Target, phosphopantetheine adenylyltransferase from Chloroflexota: MTVAMYPGRFDPATNGHLDIVTRAAAVFDQVIVAVAASSSSLFTTEERTDLFREAVKHLDNVSVITFSGLTVDAARAHGANALVRGLRAVTDFHVEFDMALMNRKMAGDIESVFMMTAAEHLFISATRIRELAGFGRDVKDLVPLAVNEALLKKFADRH

Starting design, an 86-residue minibinder: MEELRLSRSELFPIVDRIWPKYGIIGSPGLYILIEDEEQLEILIEEFRELYGDDPEKVKEKIDFLRAHYEASKEIIKALKESKAKR

Predicted starting complex, target first:
Amino acid sequence: MTVAMYPGRFDPATNGHLDIVTRAAAVFDQVIVAVAASSSSLFTTEERTDLFREAVKHLDNVSVITFSGLTVDAARAHGANALVRGLRAVTDFHVEFDMALMNRKMAGDIESVFMMTAAEHLFISATRIRELAGFGRDVKDLVPLAVNEALLKKFADRH
Amino acid sequence: MEELRLSRSELFPIVDRIWPKYGIIGSPGLYILIEDEEQLEILIEEFRELYGDDPEKVKEKIDFLRAHYEASKEIIKALKESKAKR
Repeated sequence: MTVAMYPGRFDPATNGHLDIVTRAAAVFDQVIVAVAASSSSLFTTEERTDLFREAVKHLDNVSVITFSGLTVDAARAHGANALVRGLRAVTDFHVEFDMALMNRKMAGDIESVFMMTAAEHLFISATRIRELAGFGRDVKDLVPLAVNEALLKKFADRH
Repeated sequence: MEELRLSRSELFPIVDRIWPKYGIIGSPGLYILIEDEEQLEILIEEFRELYGDDPEKVKEKIDFLRAHYEASKEIIKALKESKAKR
């Protein structure tokens, strides 16, 4: 049985994050989205968790949790056998892979799987989304529907 | 508590069987799944940009990516087959 954990801040979740979860849900028996607790985010931890749950409610083998501390500890606590990481840039892959070849035991208990999103999502980041929405730009094509509505509401409350 | 033994990836037996078929000597516990040719082409182009001054190194990195792509197809198939049997 394969249980994969996909950790991140998801502030907010983007269509790139959703694509990774969808791809992981197709190959793993279960996928656990693990939302990192943070006090310095646009959305609260509860908001980020609820928004992600709404975005993946059509996937019957995906659940969403919150966590604090090390991702490997959260994975062990929830019975995950693998950590899924989204690969957005070759530099990230290059650094991660080369370091793993030379000097690893940190991930030896739990396996790390890098998955890519579709090309149209590779340049989307939560930071860029927050910037665009903060300037009043509509990001409806870049994020799940509920996330776009939440962004519009969040910035509409600024008077 | 202690009965929940070390979390071992069920990926390891699959990868351990498949990687040698493609000549991959990789680090246990660090995998990449390259799902289609578009993803492979993106990675190849990024490596050409990073290593463009060294044609032999570029070829080495491309060969590495192609081997991982072929292995990824088989790994993904094996995962889907295992999942479908549940």

The site centres on the target strand containing S112 and F114, which pairs with a binder strand through backbone hydrogen bonds. The binder's second helix lies against target V90, M116, A119 and L122, and its third reaches target F93, V27 and F28. Both ends of the binder sit near the target's N-terminal region. All structures and outcomes here are computed, not measured.

The first design is E46->Q, in the binder's second helix, where the glutamate rests against target V90. It is predicted to be a far better binder than the starting design. The glutamine keeps that contact, adds target A89 and hydrogen-bonds to the V90 backbone. A neutral amide, able to donate a hydrogen bond, probably suits this nonpolar patch better than a carboxylate. The swap is carried forward.

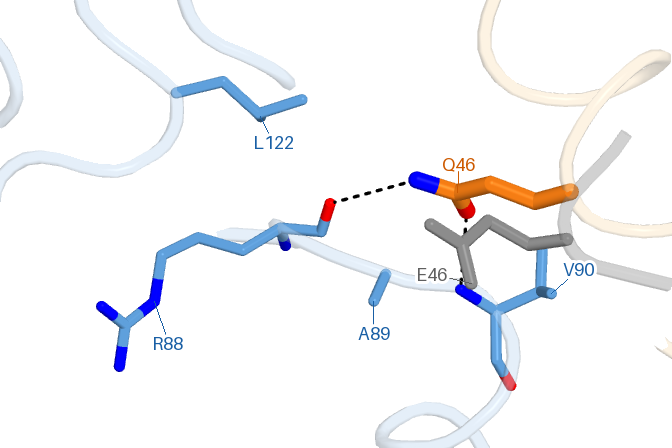
Binder E46->Q beside target R88, A89, V90 and L122, with the old side chain gray, the new one orange and target residues blue. Here and below, any dashes link polar atoms that lie close in one sampled model; the discussion ignores those that don't recur across predictions.

G29->Q changes a binder loop glycine whose backbone bonds to that of target S112. With this swap, modelled binding weakens relative to the best design so far. The backbone bond survives, but the new side chain adds no contact, and neighbouring binder P28 loses its backbone hydrogen bond to target R104. The loop may need glycine's conformational freedom, and G29 stays.

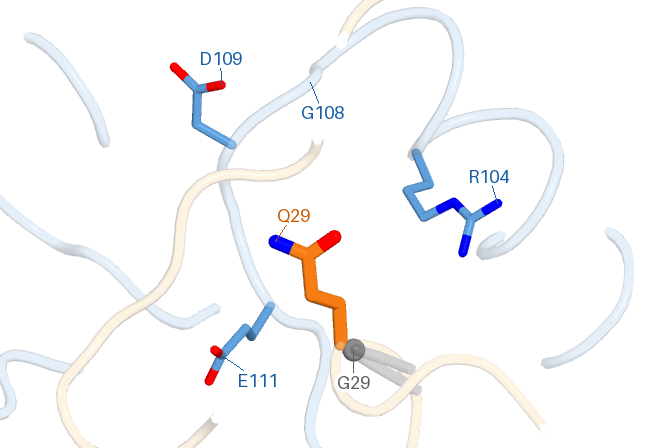
Binder G29->Q with target R104, G108, D109 and E111.

L11->E replaces a leucine in the binder's first helix that only grazes target T2, F28, E111 and V113. The variant is predicted to associate less readily than the best design so far. The binder shifts, leaving the glutamate in faint contact with target M1 and N81, while binder S9 loses target N81 and E111. A charge is probably unwelcome in this partly hydrophobic spot, and the swap is dropped.

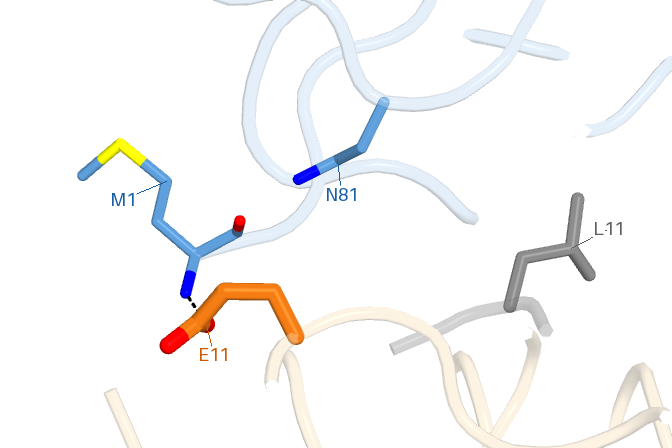
Binder L11->E near target M1 and N81, with the old binder overlaid on the new pose.

E10->T, also in the first helix, replaces a binder glutamate lying close to the similarly charged target D29. The complex is expected to be less stable with this swap. The threonine touches target T2 and removes the apparent repulsion, so the contacts do not explain the result. The binder keeps E10.

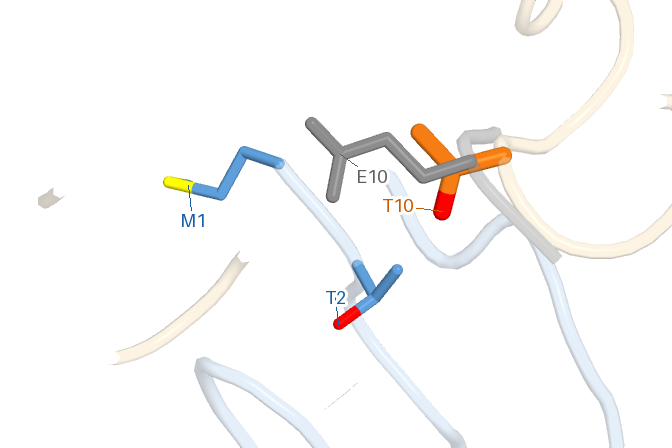
Binder E10->T with target M1 and T2.

F12->W enlarges a ring on the same binder helix that just brushes target E111. Judged against the best design so far, it confers diminished predicted binding. Tryptophan makes the same marginal contact, which suggests that the extra bulk must be accommodated for no return. The swap is set aside.

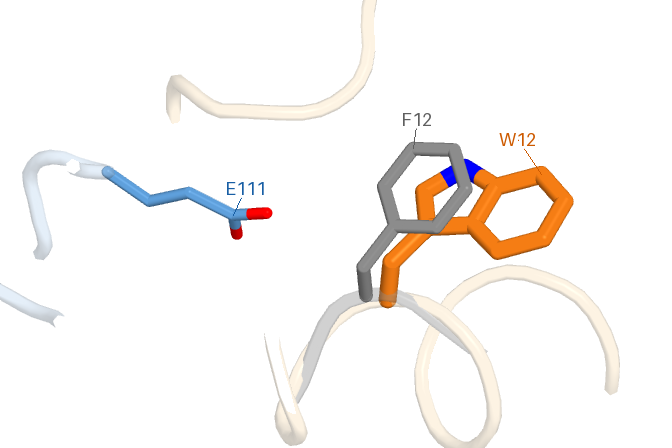
Binder F12->W with target E111.

P28->E alters the binder loop proline whose backbone hydrogen-bonds to target R104. This design is predicted to be a far poorer binder than the best design so far. The glutamate retains that bond but forms no salt bridge with the arginine, and distant binder K83 loses its hydrogen bond to the target F28 backbone. Proline's rigidity may shape the approach to the binder strand, and P28 stays.

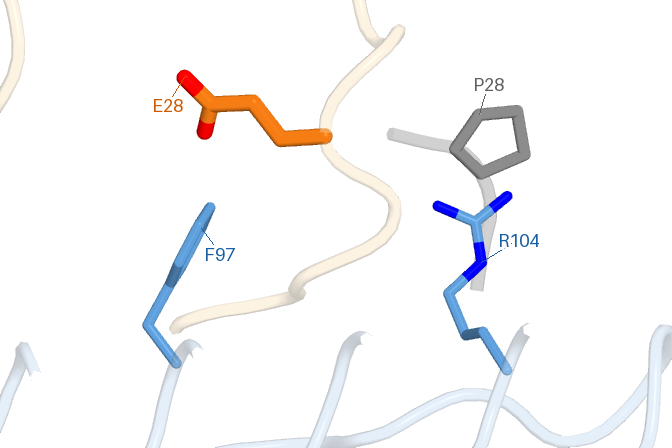
Binder P28->E near target F97 and R104, with the old binder overlaid on the new pose.

Q39->Y replaces a glutamine in the binder's second helix that leans on target M116 and hydrogen-bonds to its backbone. When it is applied, the modelled interaction weakens. The tyrosine bonds instead to the backbone of target L87 and R88 and lies against M116 and L122. The binder moves, separating its I32 from target F114 and its I42 from target A119. The ring seems to fit only by disturbing other packing, and the swap is dropped.

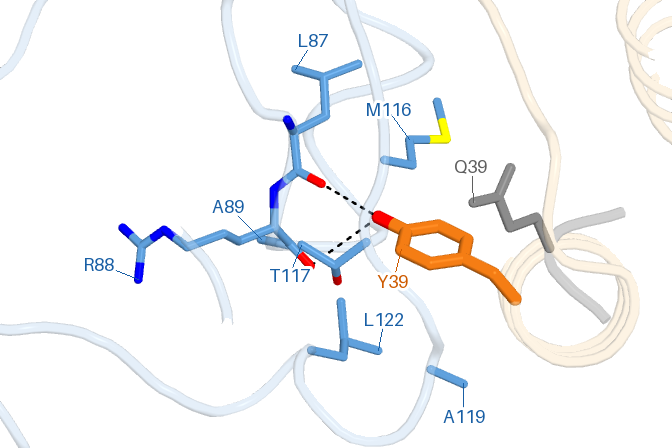
Binder Q39->Y among target L87, R88, M116, A119 and L122.

F12->S returns to the binder phenylalanine that skims target E111. This variant is predicted to associate more readily than the best design so far. Serine itself hardly reaches the target, but its neighbours gain: binder S9 meets target T2, the binder E10 backbone hydrogen-bonds to that threonine, and binder L11 settles against target F28. Taken with the tryptophan result, this suggests that a small residue lets the first helix seat better. The swap joins E46->Q.

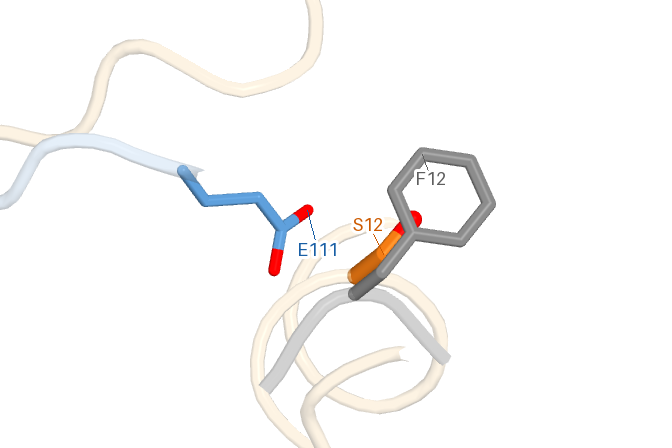
Binder F12->S with target E111.

V15->I adds a carbon to a valine in the binder's first helix that has no lasting contact with the target. The complex is expected to be much less stable. Isoleucine also stays off the target, and although binder S12 gains a hydrogen bond to target E111, the contacts that F12->S brought to binder S9, E10 and L11 disappear. The effect is probably indirect, through packing inside the binder. V15 stays.

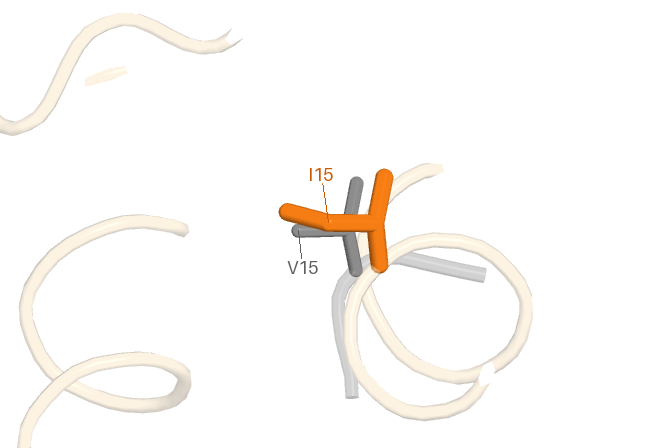
Binder V15->I, with no target residue close enough to draw.

R86->Y changes the binder's terminal arginine, which lies against target M1 and D29 and forms a salt bridge with the latter. Against the best design so far, it confers greatly diminished predicted binding. Tyrosine scarcely reaches either residue, and binder positions 9 to 11 again lose contacts with target T2 and F28. Loss of the charge pair is the likeliest cause, and the arginine is retained.

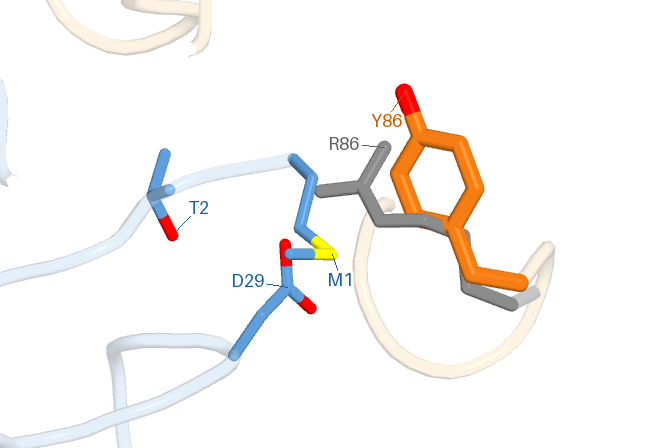
Binder R86->Y with target M1, T2 and D29.

V15->M puts a longer, flexible side chain in place of the binder valine that sits off the interface. It is predicted to be a poorer binder than the best design so far. Methionine finds no stable target contact, and nearby contacts rearrange, with binder S7 losing target N81 and binder L11 gaining target E111. Both larger residues may crowd the helix, with methionine's flexibility softening the cost. The swap is not kept.

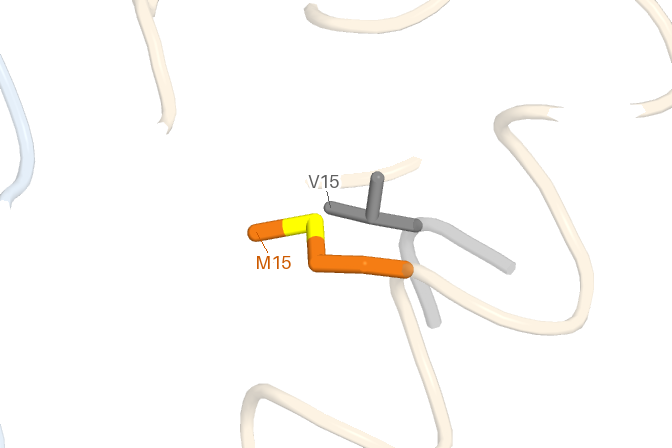
Binder V15->M, with no target residue near enough to show.

L11->Y replaces the binder leucine that now nestles against target F28 and V113. With this swap, computed binding weakens sharply. The tyrosine holds target F28 but loses V113, and binder K83 and R86 give up contacts at the target F28 backbone and M1, respectively. Together with the glutamate result, this points to a need for a nonpolar side chain of moderate size. L11 stays.

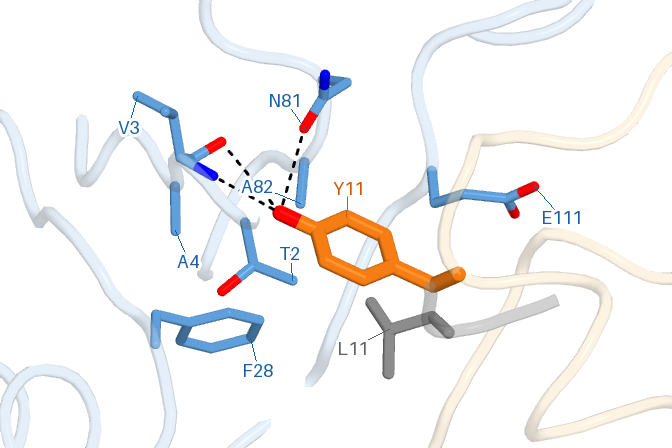
Binder L11->Y among target T2, F28, N81, A82 and E111.

Y31->M changes a binder strand tyrosine that rests on and hydrogen-bonds to target E111, while its backbone pairs with target S112 and F114. The variant is predicted to associate less readily than the best design so far. Methionine preserves the pairing and touches target V113, but loses both interactions with E111. The ring and its hydroxyl probably contribute more than the new packing does, and Y31 is retained.

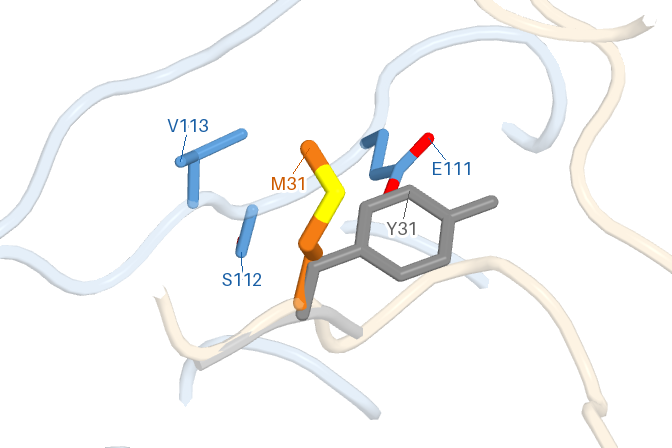
Binder Y31->M with target E111, S112 and V113.

D36->E lengthens a binder loop aspartate that only just reaches target R23. The complex is expected to be more stable with this swap. The glutamate forms a salt bridge with that arginine, and binder L30 gains contact with target F114. The extra methylene probably brings the charge within pairing distance. The swap is carried forward with E46->Q + F12->S.

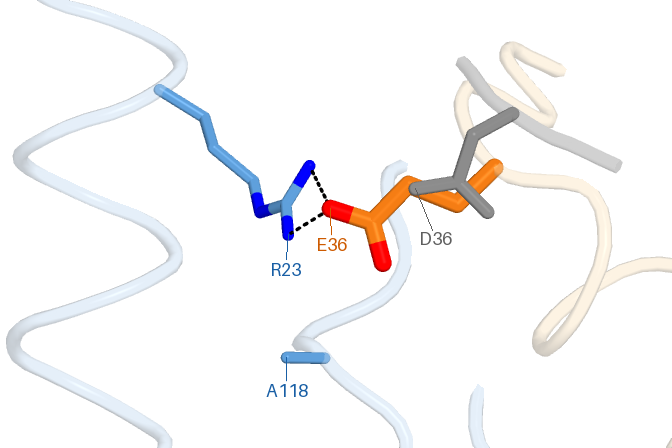
Binder D36->E with target R23 and A118.

L33->I changes a binder strand leucine that sits against target V113 and M115 and shares a backbone bond with target F114. Judged against the best design so far, it confers about the same predicted binding. Isoleucine keeps the backbone bond but loses the side-chain contacts, suggesting that strand pairing matters more here than the exact packing. The leucine stays.

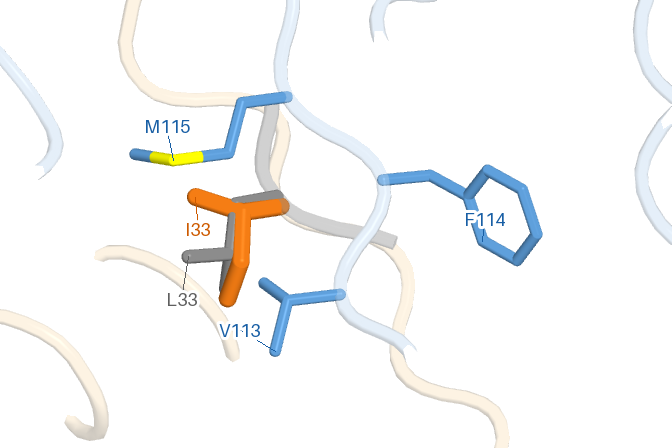
Binder L33->I with target V113, F114 and M115.

The best design overall is E46->Q + F12->S + D36->E, which has a confidently modelled interface and is predicted to bind far better than the start: MEELRLSRSELSPIVDRIWPKYGIIGSPGLYILIEEEEQLEILIEQFRELYGDDPEKVKEKIDFLRAHYEASKEIIKALKESKAKR

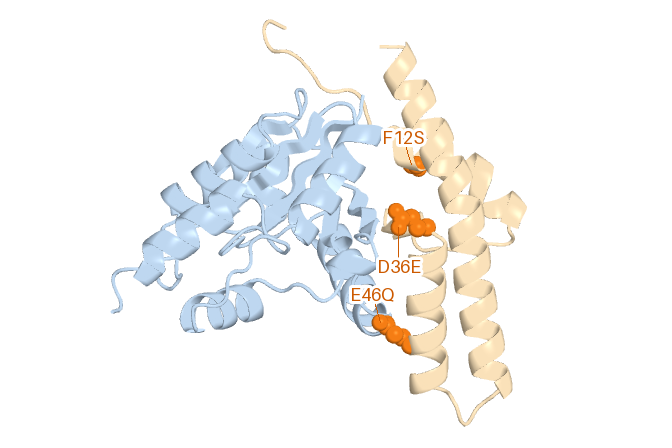
The whole final complex, with the target pale blue, the binder pale orange and side chains that differ from the start as orange spheres.

The predictions favor a binder whose residues 29 to 33 pair with the backbone of target S112 and F114, led in by proline and glycine at 28 and 29, with tyrosine at 31 bonding to target E111. Hydrophobic binder residues surround this core, though their importance is untested: I32, I42, L43, F47, F64 and L65 cover target V90, F93, M116 and L122. On the binder's second helix, glutamines at 39 and 46 are favored for bonding to the target backbone, with the largest predicted gain at 46. At the edges, the models prefer charges long enough to pair: binder E36 with target R23, and binder R86 with target D29. The binder's first helix does best with glutamate at 10, leucine at 11 against target F28 and V113, a small residue at 12 and valine at 15.

The predictions disfavor extra bulk at binder positions 12 and 15, glutamate at 11, 28 or 46, and tyrosine at 11, 39 or 86. They also caution against accepting a new contact that costs existing ones, as at binder position 39.